# Side-chain swaps in a minibinder against a Patescibacteria peptidase

The starting design was an 84-residue minibinder, modelled against a peptidase from the Patescibacteria group.

Target sequence: MTKFILHGGYPKHQNELNVSFYKEICRGLPDGGNVLVIHFARPDEEMAERFKGEKNRILEQANGRRITIVLASMGEFINQLKKADTVYIGGGNADKLMKTLKQFPDFGELVKGKVIAGSSAGAYVLSKYYHYASTNKIYEGLGLVPVRVICHYESDQFQTRDNPMELMKKYPNDLELVILRDHEWKTLLIP

Starting binder: QDEATRTYTVEVTFDDGTVKTITLTGAEVEALKKSIDAADNDESPNAPESRERLKALFNLDDKQLRQLIAHGGRPGEIMRIIPV

The predicted pose of the binder on its target:
Amino acid sequence: MTKFILHGGYPKHQNELNVSFYKEICRGLPDGGNVLVIHFARPDEEMAERFKGEKNRILEQANGRRITIVLASMGEFINQLKKADTVYIGGGNADKLMKTLKQFPDFGELVKGKVIAGSSAGAYVLSKYYHYASTNKIYEGLGLVPVRVICHYESDQFQTRDNPMELMKKYPNDLELVILRDHEWKTLLIP
Amino acid sequence: QDEATRTYTVEVTFDDGTVKTITLTGAEVEALKKSIDAADNDESPNAPESRERLKALFNLDDKQLRQLIAHGGRPGEIMRIIPV
Repeated sequence: MTKFILHGGYPKHQNELNVSFYKEICRGLPDGGNVLVIHFARPDEEMAERFKGEKNRILEQANGRRITIVLASMGEFINQLKKADTVYIGGGNADKLMKTLKQFPDFGELVKGKVIAGSSAGAYVLSKYYHYASTNKIYEGLGLVPVRVICHYESDQFQTRDNPMELMKKYPNDLELVILRDHEWKTLLIP
Repeated sequence: QDEATRTYTVEVTFDDGTVKTITLTGAEVEALKKSIDAADNDESPNAPESRERLKALFNLDDKQLRQLIAHGGRPGEIMRIIPV
């Protein structure tokens, strides 16, 4: 069983939903567990600052466990994935994230049996189809989770010309539609 | 007193110890928070403009801007808002 946690965006905001999100990420982590944080959706120069924030939010919910949290790098990525008990994929540029992850065709196999969380673009790439708010279009993710996902649903930061739910209805498939407002999250177990 | 017109000292502390301060009304503090969120989100159409406004407002270099965007949306990480 692989546990996927899809998050709607802005995990850095302080609120009960985001606290519960990080608690769920840490659920089942052993003492001495390994967490891999992926920020391939961000420009290289932004990764360090993004990692600092994510590390702090994860550590706040570690509940006294000793855990190792590392930032993903291209050169170490396969070894980092093999060691990780939990993987977190941060948001940003979904196209850049997809292009980077596709350089690692074994990614889907290497994450089997782990906990995999993704926020915004991180949720997009895990899904089969996603709505990208900036273009107001539907794109295909890696398909590790057999769902159609909408993130940032009704967020104040976005205005779209079409209702994203109406766009998703035009897709000819029976995949579950997962709709996530900012801070909202959903767990899916995939055999 | 009307929160929108009340004044606040906004203090940002960067990782090199540099501290930058500005005085804003409550309305301007809310606009600042929205600009930080917009600047943080690549999907937001306002991200480029919001980044430029933040740089100008605090006279930031690029490193400082990255810190404010990454941490400024969460209480107690980098930014304090103190009633005057």

Every structure and binding outcome here came from computation rather than experiment.

On binder helix 1, Asp37 met target Tyr10 and His13, while Asp40 formed salt bridges with target Lys12, Arg42 and Arg50. The following loop placed binder Glu43 among target Ser120, Tyr124, Tyr132, Ala133 and Phe158. Binder helix 3 lay along target Glu45, Glu46 and Glu49.

Each trial altered the current lead, meaning the best design so far. Swaps always name binder residues.

## 1. Gly72Ser

Against the starting design, Gly72Ser was predicted to give a poorer binder. The loop glycine had no steady contact, and serine only grazed target Lys12. Binder Ala70 and Arg74 gained hydrogen bonds to that lysine, but contacts with target Asn93 and Glu49 were lost, perhaps outweighing the gain.

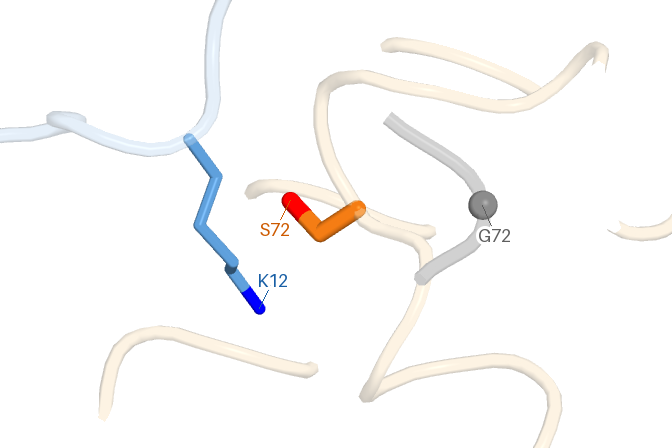
Gly72Ser beside target Lys12, with the old side chain gray, the new one orange and target residues blue. The close-ups each come from a single predicted structure, whose polar contacts are dashed; the text goes by what most predictions agree on, which may be fewer bonds.

## 2. Glu43Lys

For Glu43Lys, predicted affinity declined sharply. The loop glutamate had hydrogen-bonded to target Ser120, Tyr124 and the Ala133 backbone. Lysine instead paired with target Asp95 and rested against Ser134. The original site probably suits a carboxylate, which accepts hydrogen bonds as lysine's charged amine cannot.

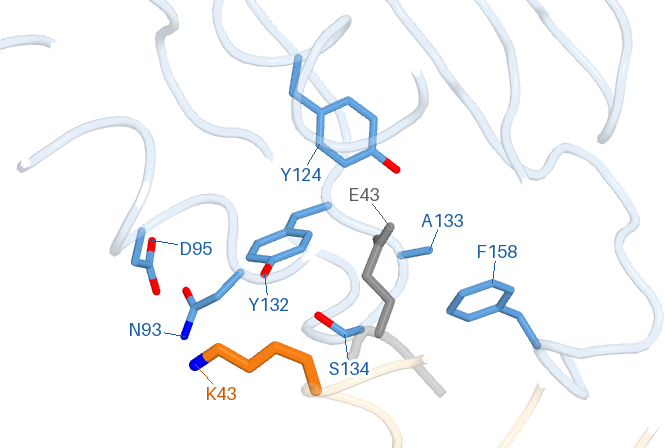
Glu43Lys with target Asp95, Tyr124, Ala133 and Ser134.

## 3. Asp37Leu + Ser44Pro + Arg66Gln

This variant was dropped, with weaker binding predicted. Leu37 lay against target His13 but lost the hydrogen bonds to it and Tyr10. Gln66 gave up target Glu45, while Pro44 gained target Asn93 and Ser134. No single swap could be blamed.

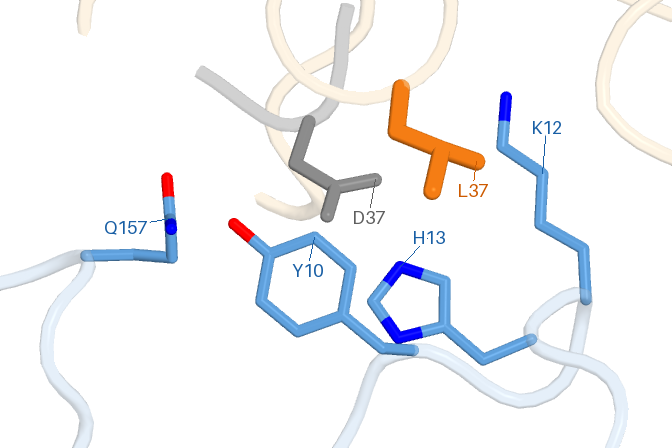
Asp37Leu with target Tyr10, Lys12, His13 and Gln157.

## 4. Ser44Asn + Ala47Gln + Ile69Arg

Together these swaps were predicted to give a better binder, which became the current lead. Where serine had only brushed the target, Asn44 hydrogen-bonded to its Gln157 backbone and packed against its Phe158. On helix 3, Arg69 added a salt bridge to target Glu46, despite the nearby positive charges of target Arg42 and Arg50. Gln47, on helix 2, made no steady contact. Asn44 and Arg69 were thus plausible contributors, though neither was isolated.

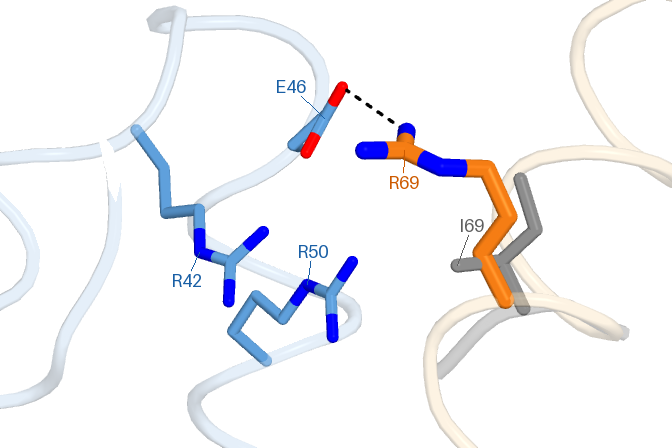
Ile69Arg with target Arg42, Glu46 and Arg50.

## 5. Asp37Asn

For Asp37Asn, computed affinity declined. Asparagine still hydrogen-bonded to target His13 and added Gln157, but lost a salt bridge to target Lys12 and the backbone bond to Tyr10. Since the side chains are similar in shape, charge probably mattered.

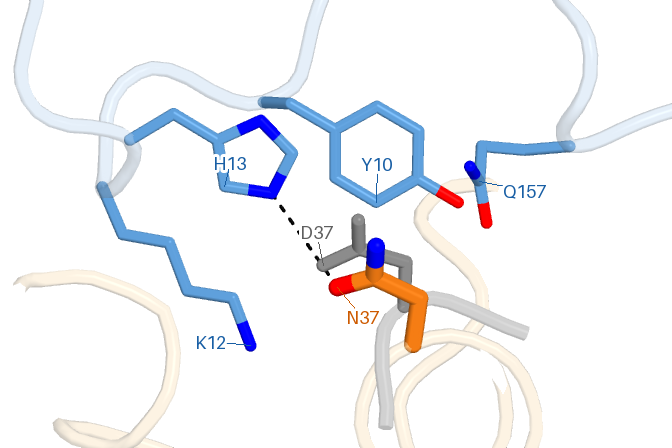
Asp37Asn with target Tyr10, Lys12, His13 and Gln157.

## 6. Asp37Asn + Asn41Val + Glu43Arg

This variant was discarded, with far weaker binding predicted. It could not be placed reliably, so its contacts were unknown. The swaps removed the charge facing target Lys12, the amide bonding to target Tyr10 and the carboxylate beside target Tyr124.

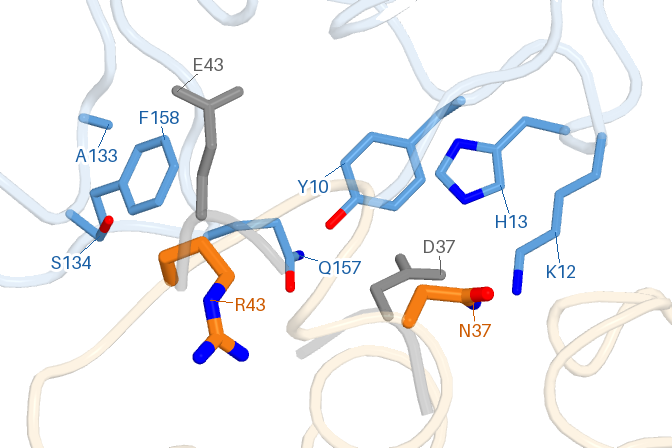
Glu43Arg and Asp37Asn laid onto the lead's pose, near target Tyr10, His13, Ala133 and Phe158.

## 7. Asp42Asn + Glu43Leu + Arg66Asn

Against the current lead, these swaps were predicted to leave a much poorer binder. No dependable pose emerged. Leucine could not reproduce Glu43's side-chain hydrogen bonds, a plausible cost, but the residues facing target Asn93 and Glu45 had changed too.

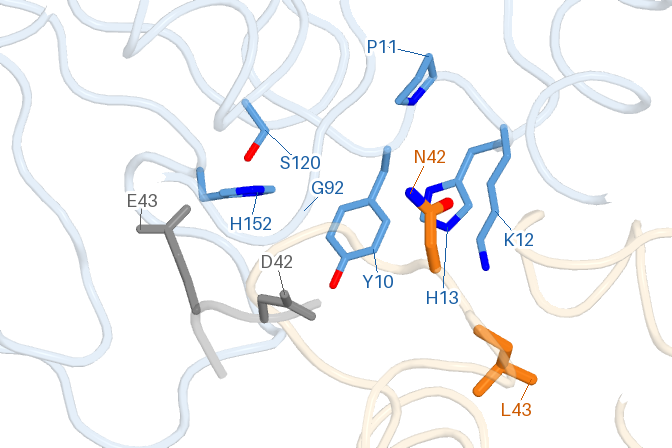
Glu43Leu and Asp42Asn laid onto the lead's pose, near target Tyr10, Gly92, Ser120 and His152.

## 8. Asp37Gln + Arg51Glu + Arg69Ile

Modelled affinity fell steeply for this combination. Gln37 kept only the backbone bond to target Tyr10, and Ile69 lost the salt bridge to target Glu46. On helix 2, Glu51 lost arginine's faint touch on that same glutamate. Removing charge pairs from separate helices may have compounded the damage.

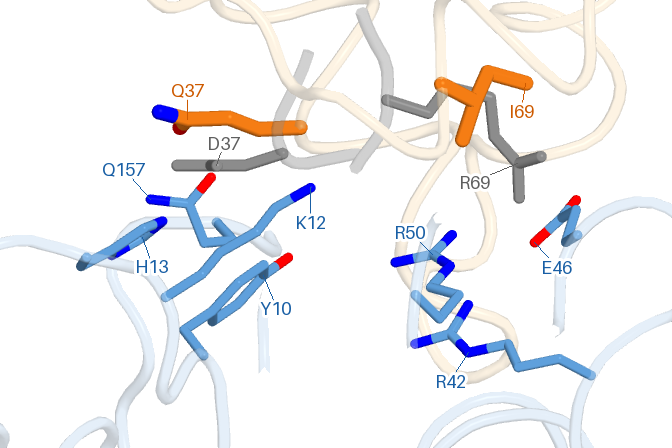
Asp37Gln and Arg69Ile with target Tyr10, Lys12, His13 and Glu46.

## 9. Gln67Ala

Gln67Ala brought no clear predicted gain or loss, and the current lead stayed. Shortening this helix 3 side chain removed most of its contact with target Glu49, but binder Ala70 packed there instead. The glutamine appeared dispensable.

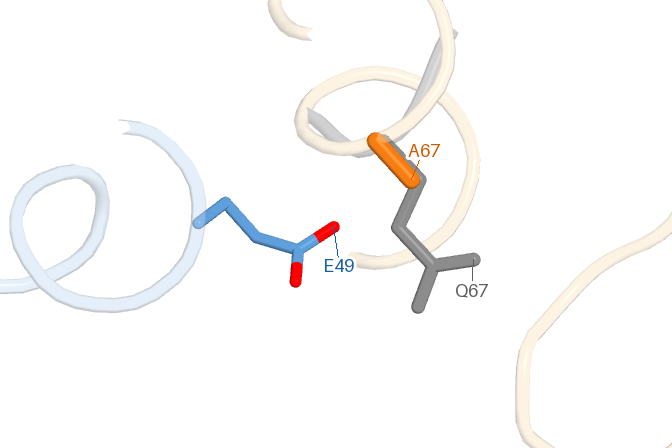
Gln67Ala beside target Glu49.

## 10. Gln67Asn

Gln67Asn was predicted to leave a poorer binder than the current lead. Packing against target Glu49 gave way to a hydrogen bond with it. Since alanine had been tolerated, lost packing did not readily explain the decline.

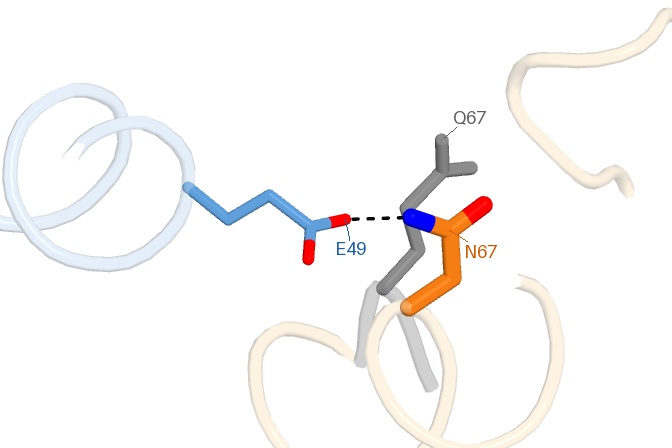
Gln67Asn beside target Glu49.

## 11. Asp40Leu

For Asp40Leu, predicted affinity dropped greatly, and the pose became uncertain. Aspartate had bridged target Lys12, Arg42 and Arg50. A hydrocarbon side chain offers such a positive cluster no countercharge, the likely reason this single swap cost so much.

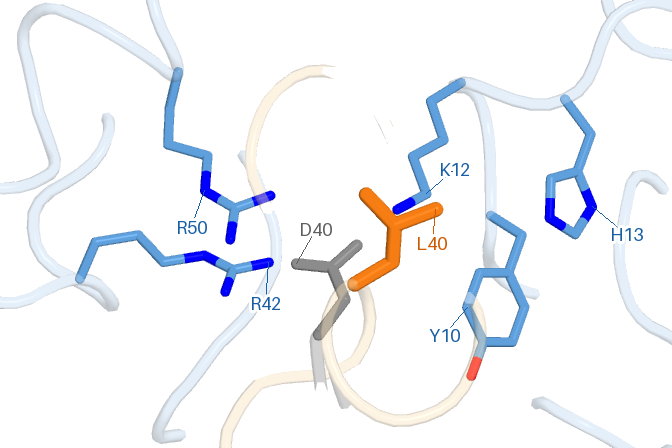
Asp40Leu laid onto the lead's pose, near target Lys12, Arg42 and Arg50.

## 12. Asp15Ser + Asn44Ala + His71Asn

This variant was set aside, as it was expected to bind worse. Ser15, in a loop, lost the salt bridge to target Lys52. Ala44 gave up the bond to target Gln157 and the packing against Phe158, while Asn71, on helix 3, lost histidine's bond to target Glu49. Any of these losses could have contributed.

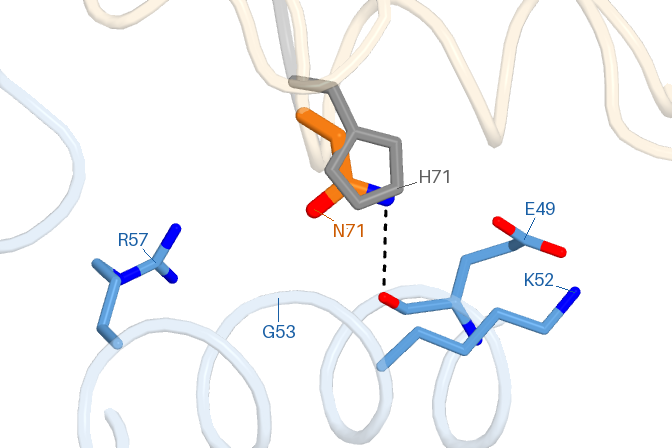
His71Asn with target Glu49, Lys52, Gly53 and Arg57.

## 13. Gly72Ser

Against the current lead, Gly72Ser was predicted to give a better binder, and it was carried forward. Serine itself only skimmed target Tyr10 and Lys12. Elsewhere, binder Asn41, Pro45 and Ala70 gained contacts with target Phe158, Ser134 and Lys12 respectively, although bonds to target Gln157 and Glu45 disappeared. The same swap had hurt in trial 1, so its effect depended on the swaps adopted since, perhaps through how the whole binder settled.

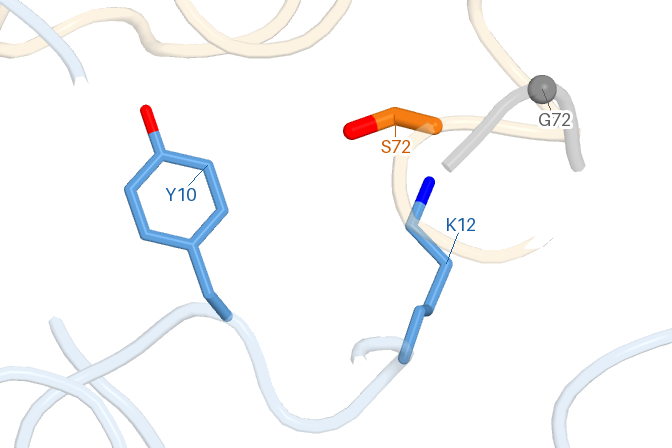
Gly72Ser with target Tyr10 and Lys12.

## 14. Asp37Asn

With Asp37Asn on the new lead, predicted affinity declined. Asparagine kept the hydrogen bonds to target Tyr10 and His13 and added one to Gln157, but packed less extensively. Here aspartate had no salt bridge to lose, so its advantage may have included longer-range attraction to the positive cluster.

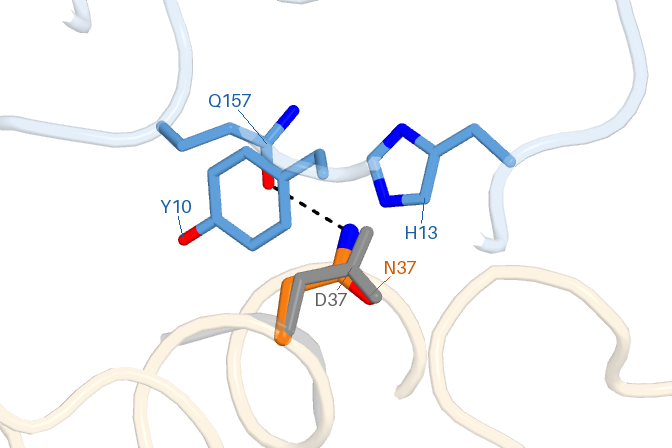
Asp37Asn with target Tyr10, His13 and Gln157.

## 15. Asp37Gln + Glu43Leu + Asn44Thr

This variant was dropped, with much weaker binding computed and no trustworthy pose. Glu43's hydrogen bonds to target Ser120 and Tyr124 were unavailable to leucine, although the swaps facing target His13 and Phe158 may have shared the blame.

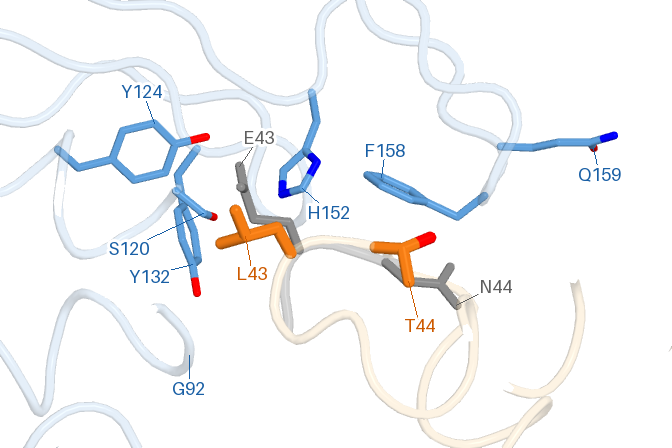
Glu43Leu and Asn44Thr laid onto the lead's pose, near target Ser120, Tyr124, Tyr132 and Phe158.

## 16. Ala38His + Asp42Met + Arg66Tyr

These swaps were predicted to leave a poorer binder. On helix 1, His38 gained a hydrogen bond to target Asp156. However, Met42 lost the loop's bond to the target Asn93 backbone, and Tyr66 lost contact with target Glu45. The new contacts apparently did not compensate.

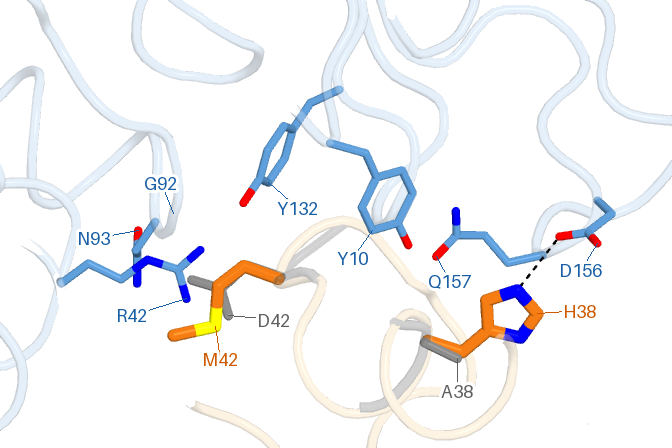
Asp42Met and Ala38His with target Gly92, Asn93, Asp156 and Gln157.

## 17. Ala38His + Asn41Ile + Arg69Asp

Expected affinity declined sharply for this variant. His38 bonded to target Gln157, but Ile41 lost the hydrogen bonds to target Tyr10 and His152. Asp69 kept its backbone bond to target Lys12 but could not pair with Glu46. Binder Glu43 also lost contacts, suggesting that the disturbance spread along the loop.

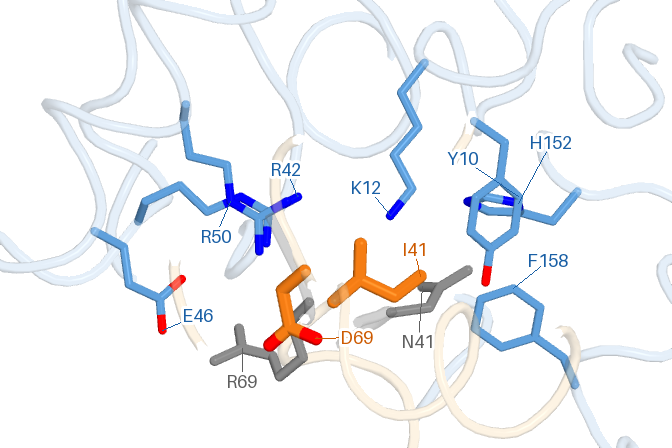
Asn41Ile and Arg69Asp with target Tyr10, Lys12, Glu46 and His152.

## 18. Pro45His

Pro45His was not kept, as it was predicted to bind worse. Proline had rested against target Ser134, whereas histidine scarcely reached target Gln159. Proline's rigid ring may also have steadied the loop carrying Glu43.

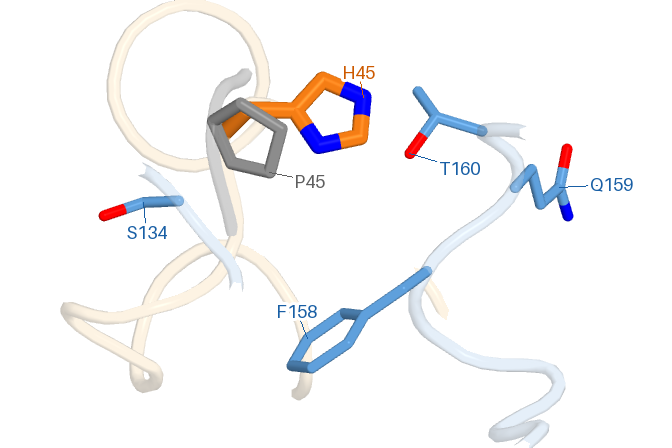
Pro45His with target Ser134, Phe158 and Gln159.

## The final design and what this target wants

The best design came from trial 13 and carried Ser44Asn + Ala47Gln + Ile69Arg + Gly72Ser. It was predicted to bind far better than the start, with a confidently modelled interface.

Final binder: QDEATRTYTVEVTFDDGTVKTITLTGAEVEALKKSIDAADNDENPNQPESRERLKALFNLDDKQLRQLRAHSGRPGEIMRIIPV

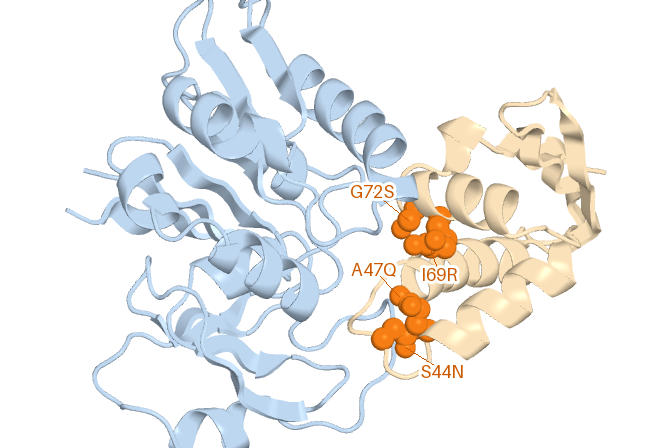
The final complex, with the target pale blue, the binder pale orange and side chains that differ from the start as orange spheres.

The predictions favored an acidic, polar stretch through binder helix 1 and the following loop. Single swaps supported Asp40 against target Lys12, Arg42 and Arg50, Glu43 beside target Ser120 and Tyr124, and, with smaller effects, Asp37 near target His13 and Pro45 against target Ser134.

Combined swaps suggested keeping binder Asn41 and Asp42 for hydrogen bonding, Asn44 against target Phe158, and a positive Arg69 facing target Glu46. Binder Ser72 helped only once the trial 4 swaps were present, and position 67 tolerated alanine but not asparagine.

Above all, the predictions favored keeping the negative charges at binder positions 40 and 43: every variant that replaced either with a hydrophobic or positive side chain fared far worse.